# Changing a minibinder against a PadR transcription regulator

The target is the transcription regulator PadR N-terminal domain-containing protein from Micrococcales.

Target sequence: MTSIVLGMQDYEFHGALLKDWEAVYRQGLLTFWTFTVIRERGGDVSQIRQWIAESTEGTYNPAEQTLYRQLRRHLDVGLVELRKVPGAGGPPKNEFQLTDSGSALLTQFAQRNIRLFDQPSVRHLLEEGSA

Starting binder sequence: MKREKRYPWLTREEKIDEILAKYRMDADVVMRLAGKSGMSEEEFEEFLRSLSDEELQELFNDVIDKFE

Predicted complex (target, then binder):
Amino acid sequence: MTSIVLGMQDYEFHGALLKDWEAVYRQGLLTFWTFTVIRERGGDVSQIRQWIAESTEGTYNPAEQTLYRQLRRHLDVGLVELRKVPGAGGPPKNEFQLTDSGSALLTQFAQRNIRLFDQPSVRHLLEEGSA
Amino acid sequence: MKREKRYPWLTREEKIDEILAKYRMDADVVMRLAGKSGMSEEEFEEFLRSLSDEELQELFNDVIDKFE
Repeated sequence: MTSIVLGMQDYEFHGALLKDWEAVYRQGLLTFWTFTVIRERGGDVSQIRQWIAESTEGTYNPAEQTLYRQLRRHLDVGLVELRKVPGAGGPPKNEFQLTDSGSALLTQFAQRNIRLFDQPSVRHLLEEGSA
Repeated sequence: MKREKRYPWLTREEKIDEILAKYRMDADVVMRLAGKSGMSEEEFEEFLRSLSDEELQELFNDVIDKFE
């Protein structure tokens, strides 16, 4: 095989490895992003999905079913709650918001895990891409 | 072709309860699946109780497929 053919095989294989890596990373952060986007204001599932996509620059757009399953579990264990808000031309609607327990858990997760990315060795990786 | 029954061991009341739980999570989506709009929870529960077992099962399947 020529160097060009081998290089294209490595590129495609490494791209697939990166996608697999990112999928695991994003699944692990589903709760983090969900809680983060509803921390400031409540929302329905469509809004939450949109806010996650916006916050991640389109790189993570979980399916609505994934969000419904996660939110149902968090309702059941008391990390989120439903709050009635006025419906636009109809009956009142419900929005998801964090409970005190949900907010505390979000903060604990961020301080234990997200904070670690704010260190020189990680920031230097970001700067290498921009040079 | 009809999909197979989702959770066929559930009672009629359990299916209604589960549809209402989904209604509380996203009323517009659940009502659209039912061909309805603008109903309060109480009105929608009354509608669910008016359905035949076959109609309720069909709606329940649609709701489960959407939310799970």

All structures and binding effects here are computer predictions, not measurements.

## D28E/K66L

Q: In the binder, D28 on helix 2 forms a salt bridge with target K93, and K66 on helix 4 grazes target E64, Q65 and Y68. What does D28E/K66L do?

A: Predicted binding is much weaker, and the starting design remains the running best. The variant cannot be placed reliably on the target. A longer acid may misalign the salt bridge, or leucine may suit E64 poorly, but the two effects cannot be separated.

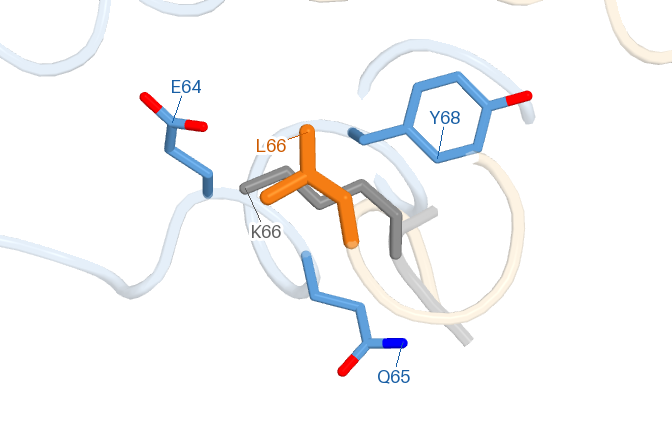
K66L beside target E64, Q65 and Y68, with the old side chain in gray, the new one in orange and target residues in blue. Only one of the repeated predictions is pictured each time, with dashes for its possible hydrogen bonds; the discussion ignores those that don't recur across predictions.

## K66N

Q: Binder K66 lies at the fringe of target E64, Q65 and Y68. How does K66N fare alone?

A: It weakens predicted binding and is dropped. N66 only brushes E64. Binder K22 and M25 gain contacts, but binder D26 loses target Y68, and binder E68 loses its backbone hydrogen bond to target R69. A positive charge near E64 may be useful even with little direct contact.

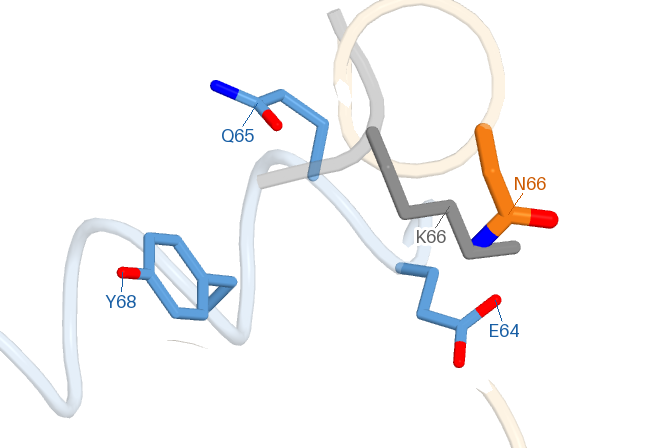
K66N with target E64, Q65 and Y68.

## K22Y

Q: On binder helix 1, K22 holds its positive charge near the equally positive target R72. What happens with K22Y?

A: Predicted binding is stronger, making this the running best. Y22 hydrogen-bonds to R72 and rests against it. The gain probably comes from replacing a repulsion with a neutral ring that offers arginine both a surface and a polar partner.

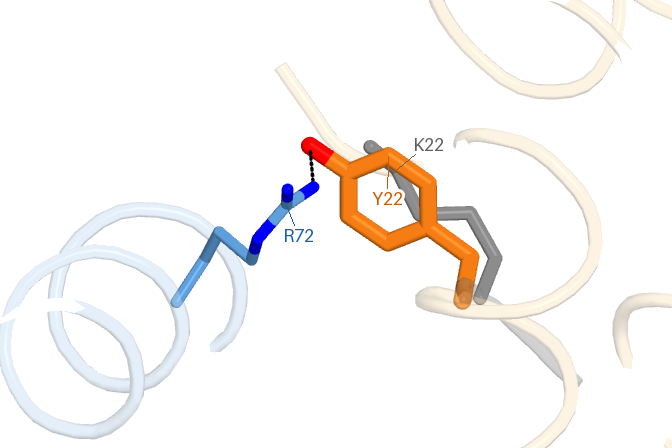
K22Y with target R72.

## A21I

Q: Next door on binder helix 1, A21 only just reaches target R72. What does A21I bring?

A: The design has stronger predicted binding, so I21 joins Y22 in the running best. Isoleucine sits against R72. Arginine has a hydrocarbon stem beneath its charged tip, and the larger nonpolar side chain likely covers surface that alanine leaves open.

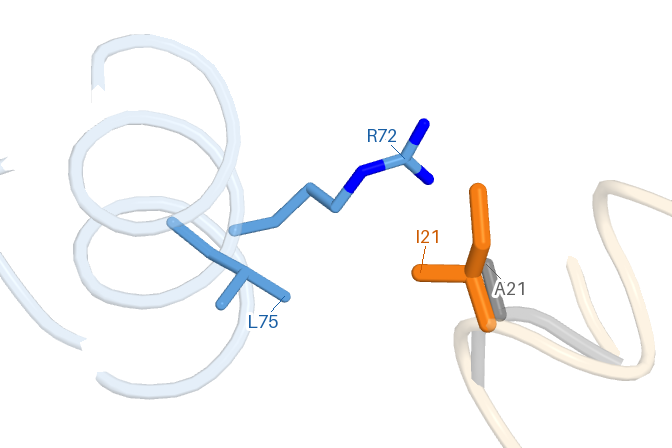
A21I with target R72 and L75.

## R24T

Q: R24, on binder helix 1, makes a backbone hydrogen bond to target N94. What is the effect of R24T?

A: Predicted binding comes out weaker, and R24 stays. Threonine keeps the hydrogen bond, so the contacts do not explain the loss. One possibility is that its branching close to the backbone suits the helix less well.

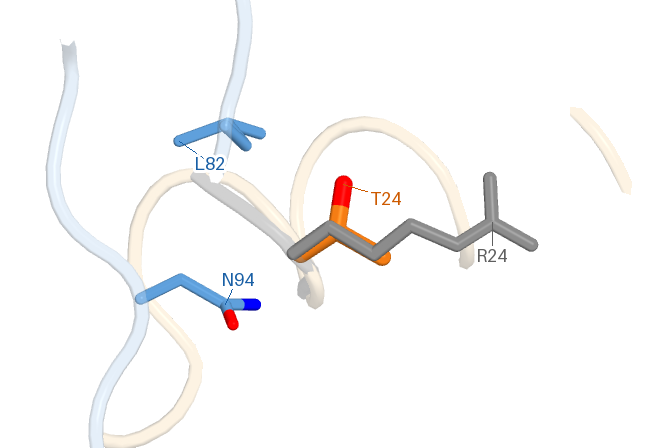
R24T with target L82 and N94.

## M39L/F67M

Q: Binder M39, in a loop, skims target P91, while F67 on binder helix 4 leans on target Y68. How does M39L/F67M compare?

A: The pair gives stronger predicted binding and is carried into the running best. L39 and M67 touch the same partners as before. Elsewhere, binder M25 gains contact with target V45, including a hydrogen bond between their backbones. Binder R24 trades its hydrogen bond to target N94 for close packing, and binder Y22 stops resting against target R72 but keeps that hydrogen bond. The binder may be seated better, though neither change can claim the credit alone.

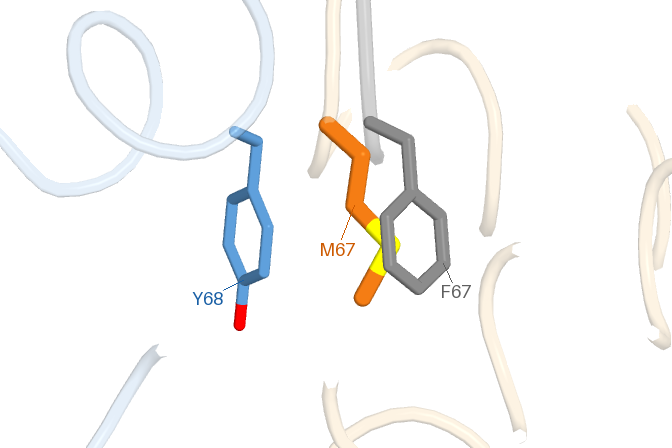
F67M with target Y68.

## I21Q

Q: Binder I21 lies against target R72. What comes of the polar change I21Q?

A: Weaker predicted binding leaves the running best as it is. Q21 still meets R72, but the hydrogen bonds from binder Y22 to R72 and from binder M25 to target V45 disappear. Binder R24 reverts to hydrogen bonding with target N94. Since isoleucine beats both alanine and glutamine, this spot seems to favor nonpolar bulk.

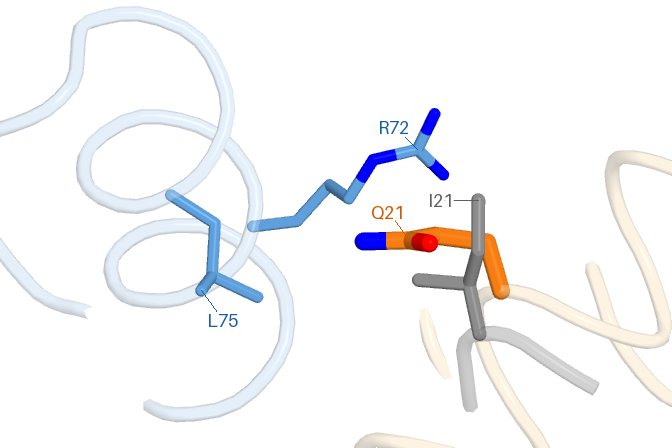
I21Q with target R72 and L75.

## M67K

Q: Binder M67 nestles against the ring of target Y68. What does M67K do there?

A: Predicted binding becomes far weaker, and M67 is retained. Lysine keeps the contact and even hydrogen-bonds to Y68. However, binder D26 loses its packing with target S46 and comes near the like charge of target E64. Putting a charge where methionine or phenylalanine can sit may cost more than the new bond returns.

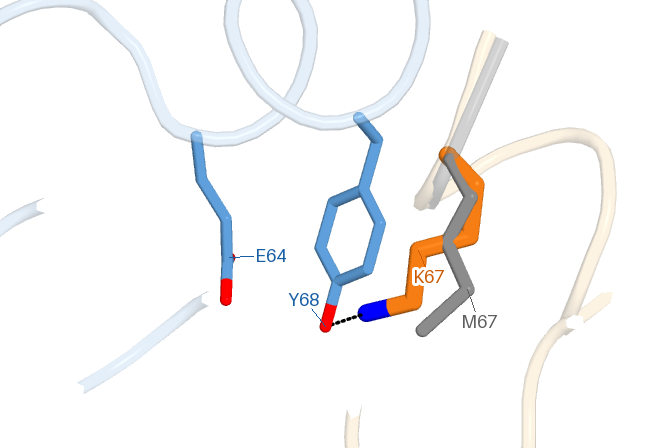
M67K with target E64 and Y68.

## V29F/E42K

Q: V29 on binder helix 2 lightly touches target S46 and Y68, and E42 on binder helix 3 forms a salt bridge with target K84. Where does V29F/E42K lead?

A: It leads to weaker predicted binding, so neither change is kept. F29 settles against Y68, but K42 finds no lasting partner, and binder M25 loses target V45. Reversing the charge opposite K84 is a plausible cause, although the bulkier ring could also displace the binder.

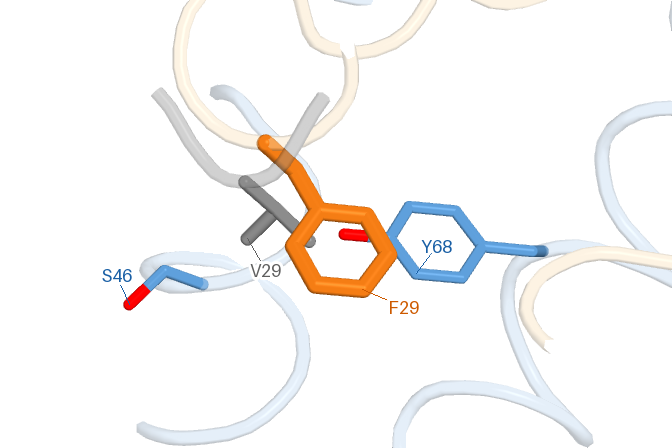
V29F with target S46 and Y68.

## M25Q

Q: M25, on binder helix 1, sits among target V45, Y68, L71, R72, L75 and F96, and its backbone hydrogen-bonds to that of V45. What happens with M25Q?

A: Predicted binding is drastically weaker, with no dependable bound arrangement, and the change is discarded. Glutamine is about as long as methionine but ends in a polar amide. This largely hydrophobic pocket probably offers little to replace the water that the amide must shed.

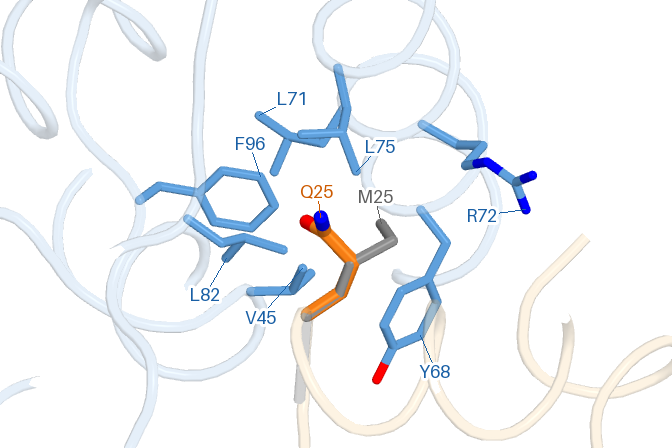
M25Q laid onto the earlier design's pose, with target V45, Y68, L71, R72, L75, L82 and F96.

## E18D/Y23F

Q: On binder helix 1, E18 forms a salt bridge with target R72, and Y23 has marginal contact with target N94. How does E18D/Y23F turn out?

A: The running best stays, as predicted binding is much weaker and the variant's position on the target is uncertain. Both changes are chemically modest. Aspartate may be too short to reach R72, or the tyrosine hydroxyl may matter, and this design cannot tell which.

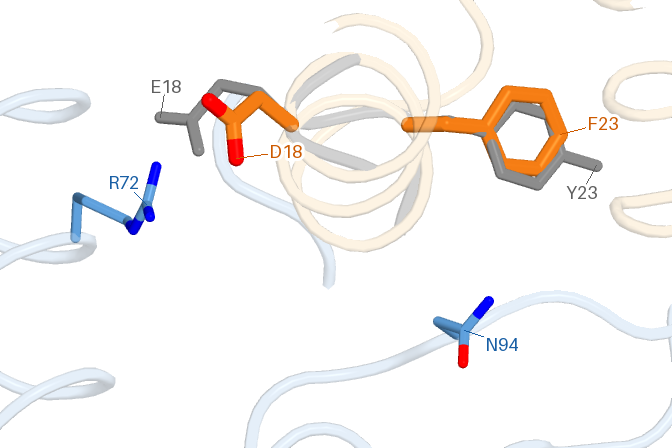
E18D/Y23F laid onto the earlier design's pose, with target R72 and N94.

## M67F/E68N

Q: Binder M67 rests on target Y68, and binder E68, at the chain's end, makes a backbone hydrogen bond to target R69. What does M67F/E68N do?

A: This pair weakens predicted binding and is set aside. F67 still meets Y68, while N68 keeps the bond to R69 and lies closer against it. Binder K66 gains a backbone hydrogen bond to target Q65, but binder M25 loses target V45. Either the rigid ring or the loss of an acid near R69 could be responsible.

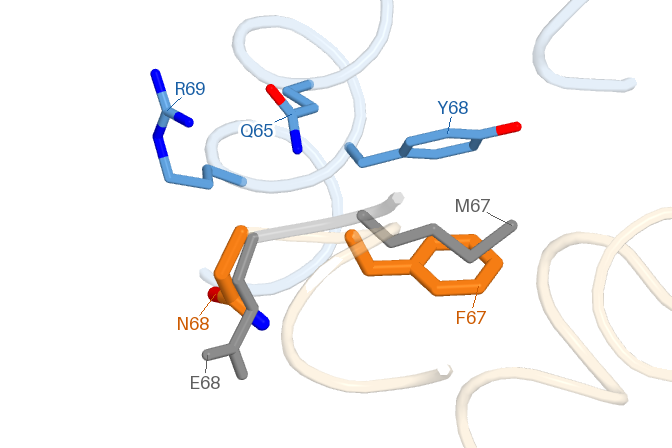
M67F/E68N with target Q65, Y68 and R69.

## M25F

Q: Binder M25 occupies the pocket lined by target V45, Y68, L71, R72, L75 and F96. How does the aromatic change M25F fare?

A: Predicted binding is weaker, though the drop is smaller than with glutamine, and M25 stays. F25 keeps most of the pocket contacts and reaches target L82, but loses Y68. Binder D26 also loses its packing with target S46. The pocket appears to select for shape as well as hydrophobicity, favoring a flexible chain.

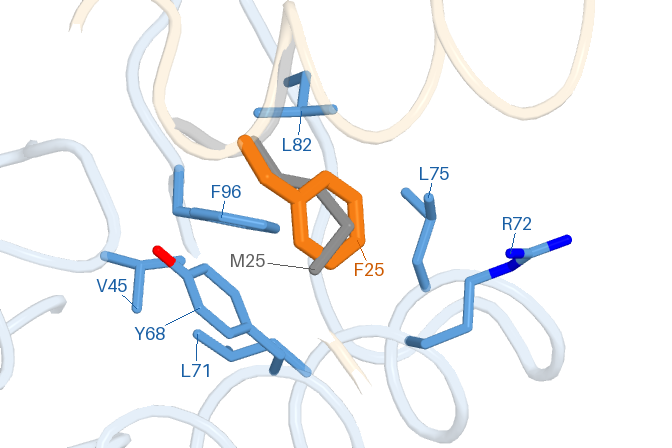
M25F with target V45, Y68, L71, R72, L75, L82 and F96.

## I21Q/D65N

Q: Binder I21 contacts target R72, and D65 on binder helix 4 makes a backbone hydrogen bond to target Q65. What results from I21Q/D65N?

A: The result is weaker predicted binding, and the running best is unchanged. Both new residues keep their partners, but binder Y22 and M25 lose their hydrogen bonds to target R72 and V45, as with I21Q alone. That change could account for the loss, leaving the effect of D65N unclear.

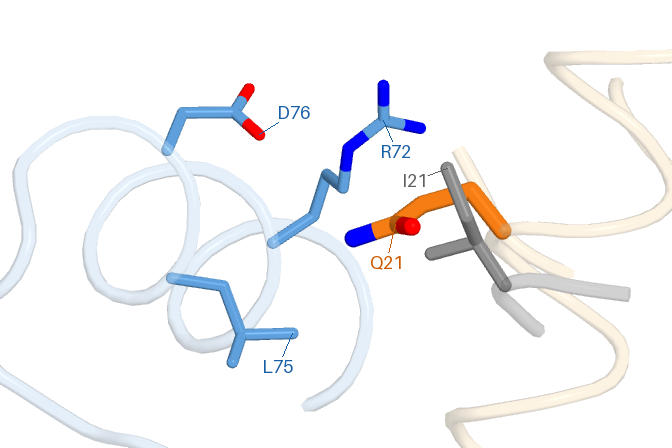
I21Q with target R72, L75 and D76.

## E41R

Q: E41, on binder helix 3, sits at the edge of target K84 and N94. What does the charge reversal E41R do?

A: It makes predicted binding weaker and is not adopted. R41 has no consistent contact with the target. Binder R24 shifts to touch target L82 and hydrogen-bond to N94, while binder M25 loses target V45. Glutamate may supply a loose attraction to K84 that arginine cannot.

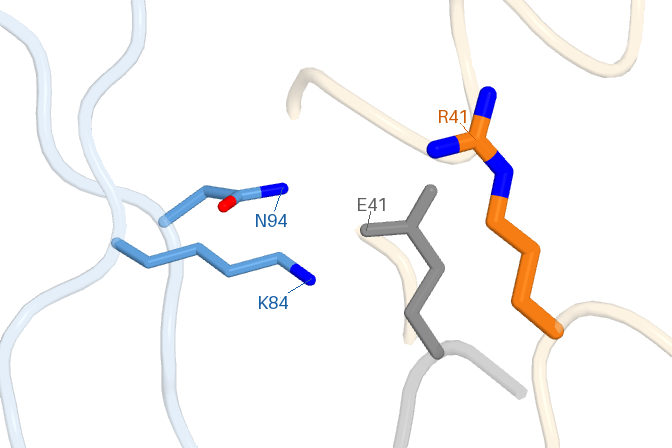
E41R with target K84 and N94.

## Y22M/M25Q

Q: Binder Y22 hydrogen-bonds to target R72, and binder M25 fills the pocket beside it. What is the effect of Y22M/M25Q?

A: Predicted binding is far weaker, no trustworthy complex emerges, and both changes are dropped. M25Q behaves this way alone, so the polar amide is probably enough to explain it. Methionine at 22 gives up the hydroxyl that can bond to R72, but its own cost is unknown.

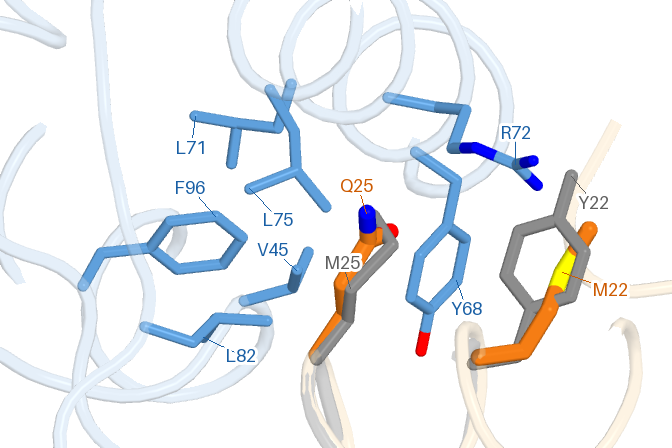
Y22M/M25Q laid onto the earlier design's pose, with target V45, Y68, L71, R72, L75, L82 and F96.

## E41L

Q: Binder E41 makes only glancing contact with target K84 and N94. How does the nonpolar change E41L compare?

A: With leucine, predicted binding is weaker, so E41 remains. L41 does not hold on to any target residue, and binder M25 again loses target V45. Since both a positive and a neutral replacement lose ground, the likely common cause is removing the negative charge near K84.

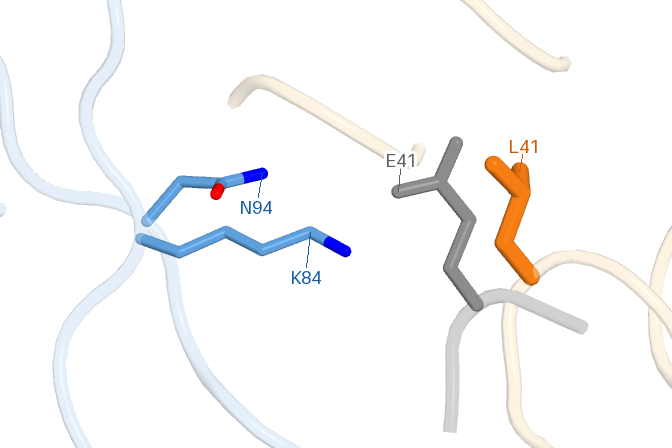
E41L with target K84 and N94.

## R24P

Q: In the running best, binder R24 lies against target N94, just before M25 in the chain. What happens with R24P?

A: Predicted binding is much weaker, and the change is rejected. P24 touches target N94 and L82, but binder E42 loses its salt bridge with target K84. Proline may distort the helix next to M25. Together with the threonine result, this suggests that position 24 needs a residue comfortable in a helix.

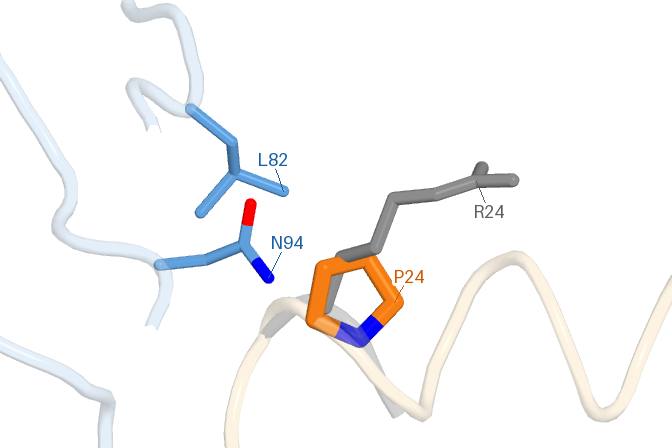
R24P with target L82 and N94.

## The best design and what this target wants

The best design overall carries A21I/K22Y/M39L/F67M. Its predicted binding is far stronger than that of the starting design, and its interface is modelled with confidence.

Final binder sequence: MKREKRYPWLTREEKIDEILIYYRMDADVVMRLAGKSGLSEEEFEEFLRSLSDEELQELFNDVIDKME

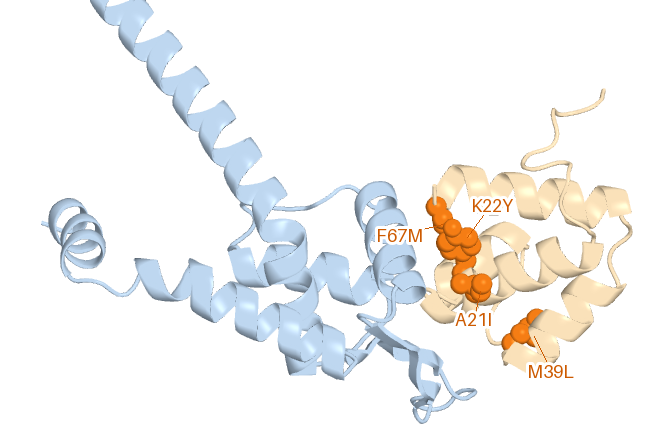
The whole final complex, with the target in pale blue, the binder in pale orange and the side chains that differ from the start as orange spheres.

The predictions favor an interface centered on binder helix 1. Methionine at 25 suits the pocket of target V45, Y68, L71, R72, L75 and F96 better than an aromatic ring, and far better than a polar amide. Around target R72, they favor nonpolar bulk at binder position 21 and a hydrogen-bonding tyrosine at 22, alongside the salt bridge from E18. Arginine is preferred at 24.

Target Y68 is met by the uncharged binder M67 and by binder D26, which also hydrogen-bonds to target S46. Complementary charges surround this core in the final model: binder D28 pairs with target K93, binder E42 with target K84, and binder K66 with target E64. The predictions also favor keeping the acid at binder position 41.

The changes to avoid, by these predictions, are glutamine at binder positions 21 or 25, lysine at 22 or 67, threonine or proline at 24, and removal of the charge at 41 or 66.